# Substitutions in a minibinder against a Streptomyces DUF2188 protein

The starting design is a 93-residue minibinder that lays one strand alongside a strand of its target, a DUF2188 domain-containing protein from Streptomyces. All structures and binding effects here are computed, not measured.

Target sequence: MKYRVDIPTRDKATGARGWQCLVVTATVSREARELALAEAGDLAAVRHRRDADLVLDDPARPLQVWDVTRR

Starting design: MKIPIRANPAPARARARRVGRGYLLVARAGDLTTELRVEPISTPGWARVELITIDSDGREYGYSYEVPAPSEAALRRVLREAARRFLFIIEDQ

The two are predicted to dock like this:
Amino acid sequence: MKYRVDIPTRDKATGARGWQCLVVTATVSREARELALAEAGDLAAVRHRRDADLVLDDPARPLQVWDVTRR
Amino acid sequence: MKIPIRANPAPARARARRVGRGYLLVARAGDLTTELRVEPISTPGWARVELITIDSDGREYGYSYEVPAPSEAALRRVLREAARRFLFIIEDQ
């Protein structure tokens, strides 16, 4: 299945809150979360956000996962 | 690393389109298509900057964040600054 995962972020330098969004192929949503968190550190994702130094945001902004297989 | 960007307000206007209460700017570099959207959000005085890149294999990367933009002038400044920062591919050599 294909999942979209929206990772809640905070920019360490500016404090700006936002999202890193990735599409991953996984069997279940828990696996999709794990893959997206790992891929957010991949060079392609880091260069896409122009090396913005991001950390996970507050637990009040949870990571979100959607099944997007038919997109 | 600081990259001199020759983008003046014109690059944002040359390809930027007014969409609702915000702006959409599309840039292409080789096989990459990058969309930059800046729009007001429901929190008054705030806007979202959203950057979406689709590579030649169809792989999609998204990055978005929220910033203060309490006026139309501030919104356009956010667009200009985001365009300068995100819409040029920087080769790391």

Target residues are always marked as such; all others belong to the binder. On the pairing strand, G62, S64 and E66 form backbone hydrogen bonds with target C21, W19 and R17, while Y61 rests against target L22, A44, A45 and H48. From the neighbouring strand, L51 and T53 also meet target H48, and F86, on the helix, lies against target R50.

Each design is built from the baseline, the best design so far, and compared with it.

## Design 1: T53L and F86D

Are T53L and F86D predicted to weaken or strengthen the binder's grip?

Result: They weaken it greatly.

In the baseline, T53 hydrogen-bonds to target H48 and F86 leans on target R50. Leucine has no hydroxyl for that bond, and aspartate lacks a broad ring. Either loss could matter, but the variant cannot be placed reliably, so its contacts are unknown.

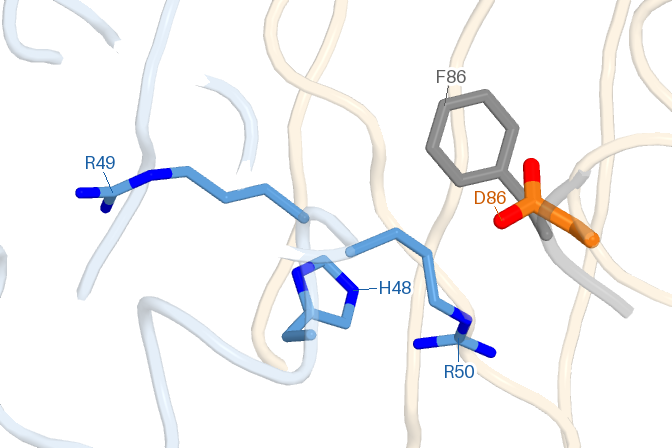
F86D drawn on the baseline structure near target H48, R49 and R50, with the old side chain gray, the new one orange and target residues blue. Dashes in these pictures mark polar contacts in a single prediction; some don't hold up in repeat predictions, and the text doesn't count them.

## Design 2: L51E and F86M

How does the L51E and F86M variant compare with the baseline in predicted affinity?

Result: It falls far short.

L51E puts a charge where leucine covers target H48, and F86M replaces the ring against target R50 with a flexible chain. Poorer packing is plausible, though there is no dependable model of this complex to check.

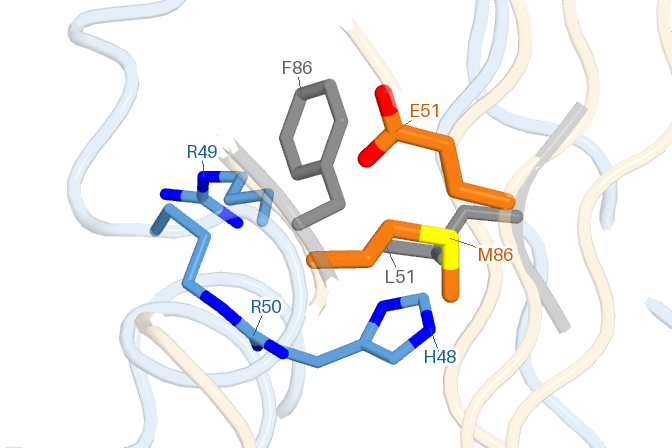
L51E and F86M drawn on the baseline structure near target H48, R49 and R50.

## Design 3: G62S and D92E

Assume G62S and D92E are introduced. Is binding predicted to drop?

Result: No, it stays about level.

Like glycine, S62 bonds to target Q20 and C21 through its backbone, which may explain why a small side chain is tolerated. Loop position 92 makes no lasting target contact with either residue.

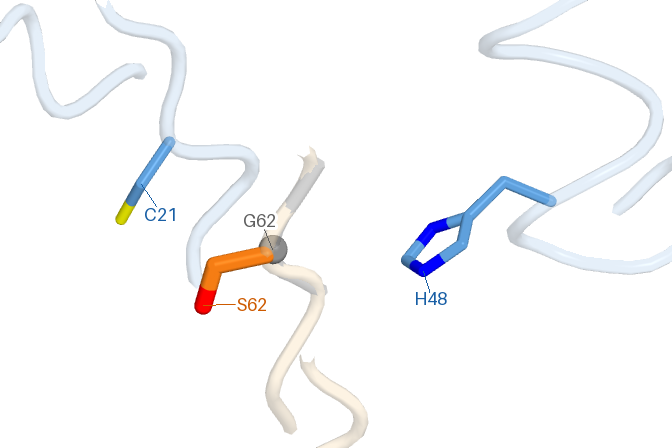
G62S with target C21 and H48.

## Design 4: M1S and Y61L

Do M1S and Y61L leave predicted affinity unchanged?

Result: No, it increases greatly, and this design becomes the baseline.

L61 still packs against target L22, A45 and H48, but gives up target A44 and a backbone hydrogen bond to target H48. Elsewhere, E60 gains backbone pairing with target V23, the D57 backbone bonds to target K2, and A7 reaches target H48. Compact leucine may let the strands pair further than tyrosine does. Position 1 has no steady contact before or after, so Y61L is the likelier cause, though it is not tested alone.

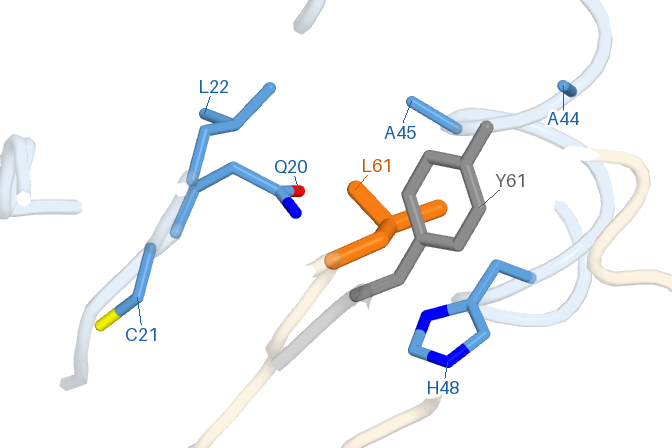
Y61L among target L22, A44, A45 and H48.

## Design 5: N8A and E60I

Does the version with N8A and E60I have better predicted binding than the baseline?

Result: No, binding is on a par.

I60 keeps both the backbone bond and the packing with target V23, suggesting that glutamate's charge is dispensable here. In the loop, A8 loses only a glancing contact with target R50.

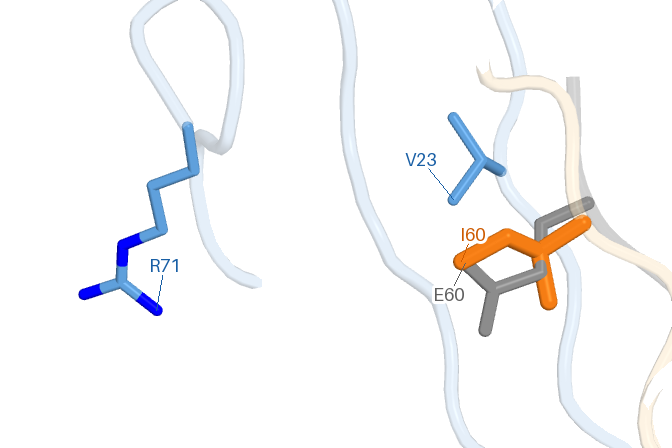
E60I with target V23 and R71.

## Design 6: E60N and E66K

Do E60N and E66K weaken or strengthen the modelled grip?

Result: They weaken it sharply.

N60 retains its contacts with target V23. K66 still pairs with target R17 and adds packing against target W19, so the contacts do not explain the decline. One possibility is that lysine's positive charge is unwelcome near target R17.

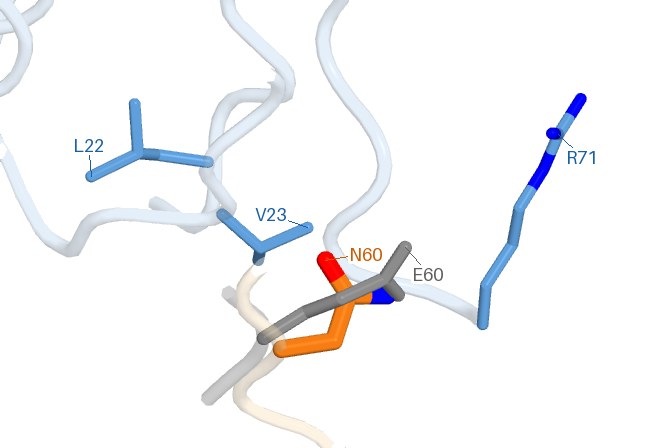
E60N with target L22, V23 and R71.

## Design 7: N8A and P9R

How does predicted affinity with N8A and P9R compare with the baseline's?

Result: It matches closely.

Both original loop residues only graze target R50. Afterwards, A8 rests on target R47, R9 has no stable partner, and A7 leaves target H48. The loop seems to trade one modest contact for another.

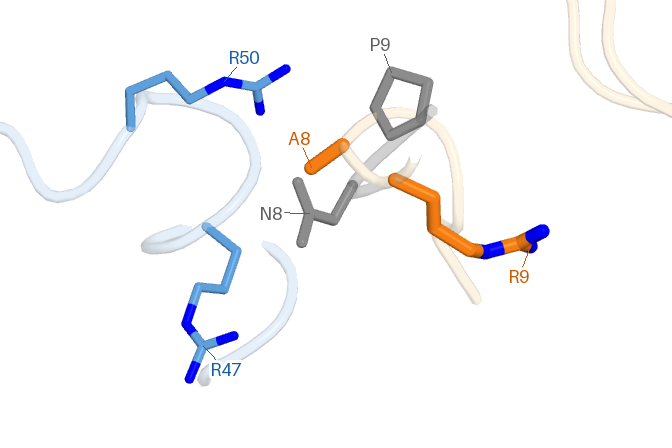
N8A and P9R with target R47 and R50.

## Design 8: L51H and L61P

Suppose L51H and L61P are made. Is binding predicted to drop?

Result: Yes, it drops.

H51 stays against target H48 and adds hydrogen bonds to it. However, P61 merely brushes target C21 and L22, and the links from D57 to target K2 and from E60 to target V23 disappear. Proline lacks a backbone NH and suits strands poorly, so it may loosen this end of the pairing.

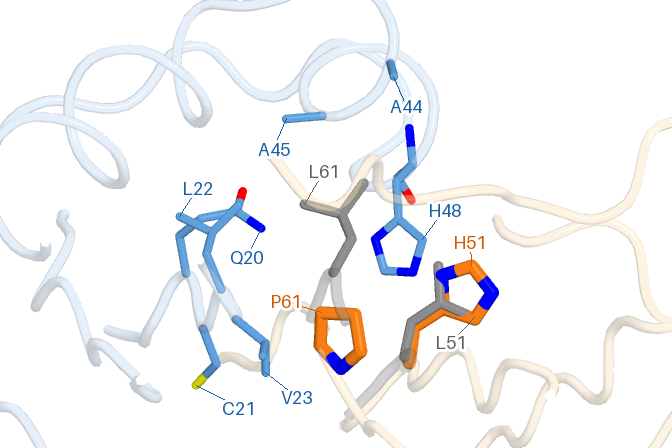
L51H and L61P with target C21, L22, V23, A45 and H48.

## Design 9: I5V and F86N

Do I5V and F86N leave computed affinity intact?

Result: No, affinity falls.

N86 makes a backbone hydrogen bond to target R50 but loses the ring's packing there. In the loop, V5 gives up a faint touch on target A44, and A7 leaves target H48. The hydrogen bond apparently cannot make up for the lost nonpolar contact.

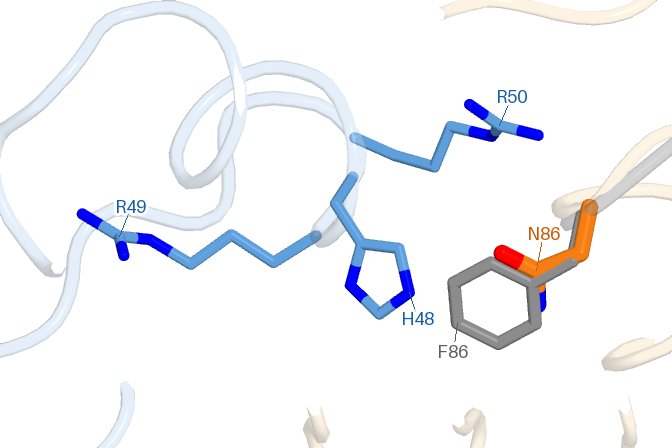
F86N with target H48, R49 and R50.

## Design 10: R6P and R59D

Against the baseline, do R6P and R59D improve predicted binding?

Result: Yes, binding improves, and both substitutions join the baseline.

Whereas R59 only skims target V23, D59 forms a salt bridge with target K2. P6 lightly touches target R47, where R6 has no steady contact. Its neighbour I5 gains packing against target A44 and R47 and a backbone bond to the latter, while A7 leaves target H48. Charge pairing and a stiffer loop may both help; their shares cannot be separated.

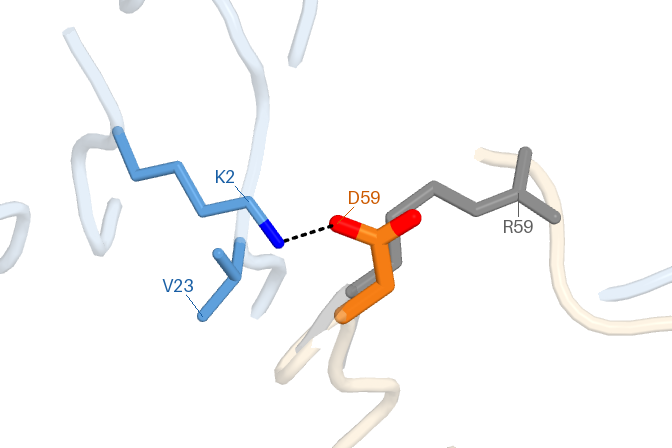
R59D with target K2 and V23.

## Design 11: L51G and D57L

Are L51G and D57L expected to loosen or tighten the grip?

Result: They loosen it greatly.

In its loop, L57 keeps the backbone bond to target K2. G51, lacking a side chain, hardly reaches target H48, and F86 comes away from target R49 and R50. New contacts, including a salt bridge from R85 to target D51, do not compensate. Losing leucine's bulk is the more plausible cause.

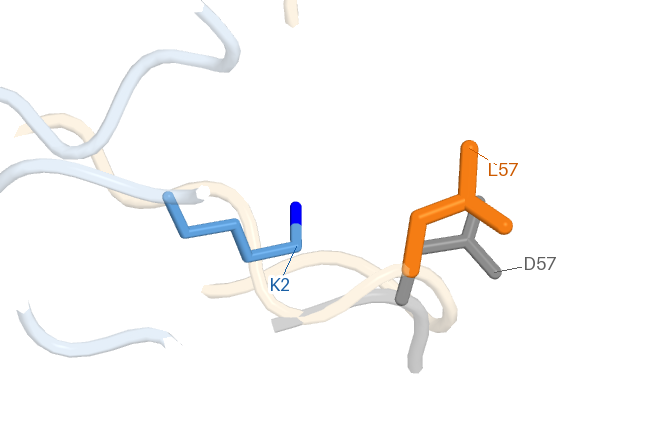
D57L with target K2.

## Design 12: L61I and E66Q

Where does the L61I and E66Q variant stand in predicted affinity?

Result: It is about even with the baseline.

I61 holds on to target L22, A44 and H48, though not target A45, so a similarly sized aliphatic residue appears to serve. Q66 preserves backbone pairing with target R17, which needs no negative charge.

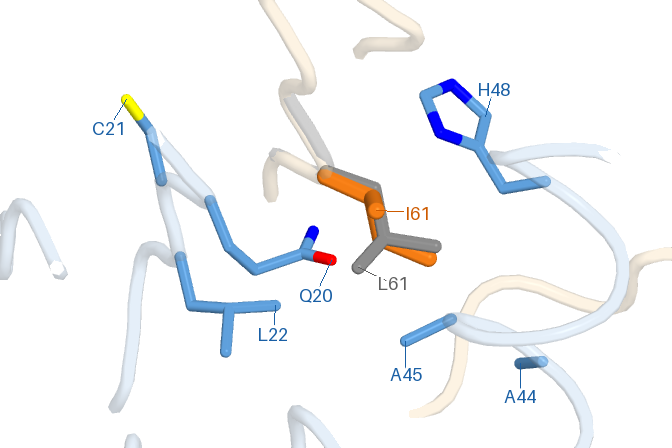
L61I among target L22, A44, A45 and H48.

## Design 13: L61H and F86D

Assume L61H and F86D are introduced. Is binding predicted to drop?

Result: Yes, it drops steeply.

H61 abandons leucine's patch on the target for target V23, and I3 moves onto the patch. Backbone bonds from I5, D57 and E60 to the target are lost. D86 exchanges packing against target R49 and R50 for a salt bridge with the latter. Polar residues seem poor replacements for nonpolar bulk at one or both sites.

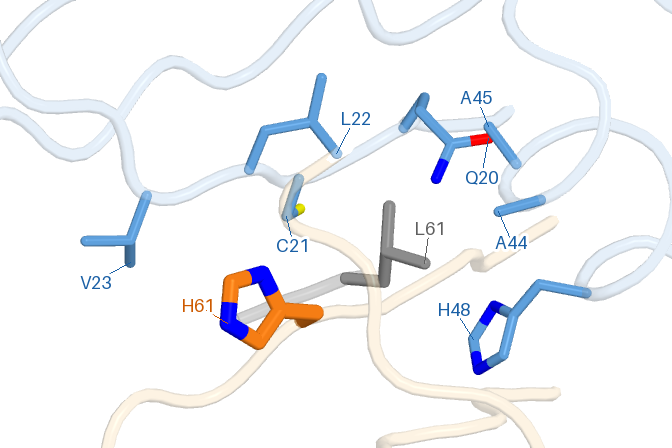
L61H with target L22, V23, A44, A45 and H48.

## Design 14: I5T and A7Q

Do I5T and A7Q leave predicted affinity intact?

Result: Yes, it is essentially intact.

Threonine, branched like isoleucine, keeps the contacts with target A44, R47 and H48 and adds a hydrogen bond to the backbone of target A44. Q7 turns a light touch on target R47 into packing, while L61 loses target A44. These gains and losses may cancel.

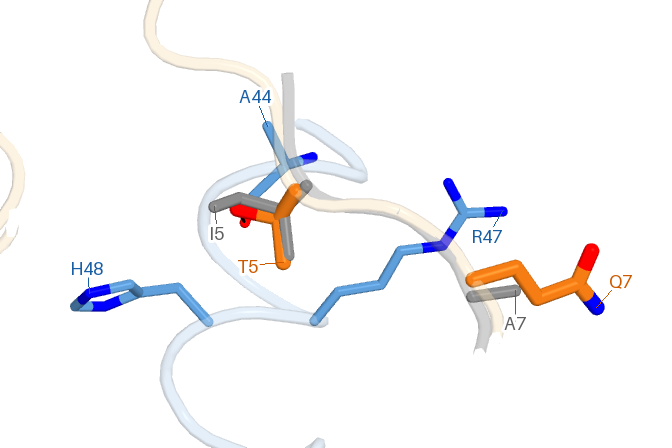
I5T and A7Q with target A44, R47 and H48.

## Design 15: P6E and L61W

Does the version with P6E and L61W show improved binding in the predictions?

Result: No, binding declines greatly.

W61 retains target L22 and A44 but loses target A45 and H48, suggesting that tryptophan is too large to sit as leucine does. E6 loses proline's light contact with target R47, and I5 no longer hydrogen-bonds to that residue, so the loop may contribute too.

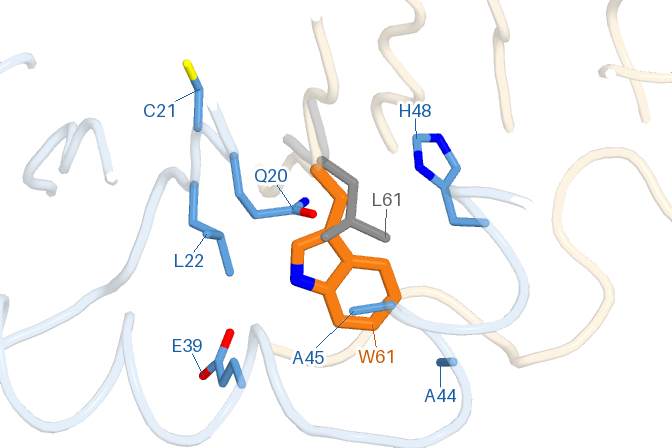
L61W with target L22, E39, A44, A45 and H48.

## Design 16: E60V and R85W

Do E60V and R85W weaken or strengthen the predicted grip?

Result: They weaken it greatly.

V60 preserves the contacts with target V23. On the helix, R85 hydrogen-bonds to target R49 and R50; W85 packs against both but bonds to the backbone of target H48 instead. The binder shifts, gaining contacts through Y63, I89 and D92 while I5 leaves target A44 and R47. Since the similar isoleucine is tolerated at position 60, R85W is the likelier cause.

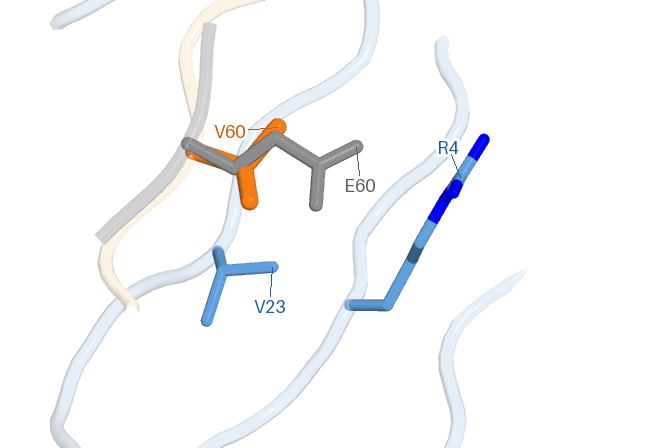
E60V with target R4 and V23.

## The best design: M1S, R6P, R59D and Y61L

Design 10, which includes the substitutions of design 4, ranks best overall. Its interface is modelled with confidence, and its predicted binding is far better than the starting design's.

Final sequence: SKIPIPANPAPARARARRVGRGYLLVARAGDLTTELRVEPISTPGWARVELITIDSDGDELGYSYEVPAPSEAALRRVLREAARRFLFIIEDQ

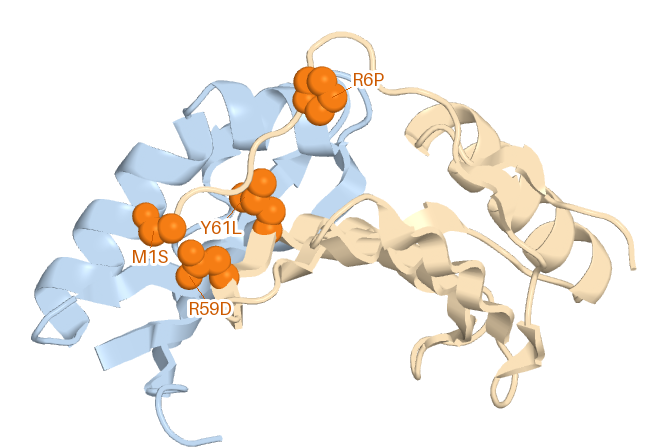
The whole final complex, with the target pale blue, the binder pale orange and the side chains from M1S, R6P, R59D and Y61L as orange spheres.

## What this target wants from a binder

The predictions favor a strand whose backbone at positions 60, 62, 64 and 66 pairs with target V23, C21, W19 and R17, supported by side chains gathered around target H48 and R50. Because substitutions come in pairs, preferences at single positions are inferences.

Around target H48, the favored residues are leucine or isoleucine at 61, leucine at 51, a hydrogen-bonding threonine at 53, and isoleucine or threonine at 5. Against target R49 and R50, they are arginine at 85 and phenylalanine at 86. Aspartate at 59, facing target K2, is favored together with proline at 6.

The predictions argue against aromatic residues or proline at 61, polar residues or glycine at 51, tryptophan at 85, removing the ring at 86, and combining N60 with K66. In these designs, a new hydrogen bond or salt bridge does not rescue predicted binding when the packing at 51 or 86 is given up.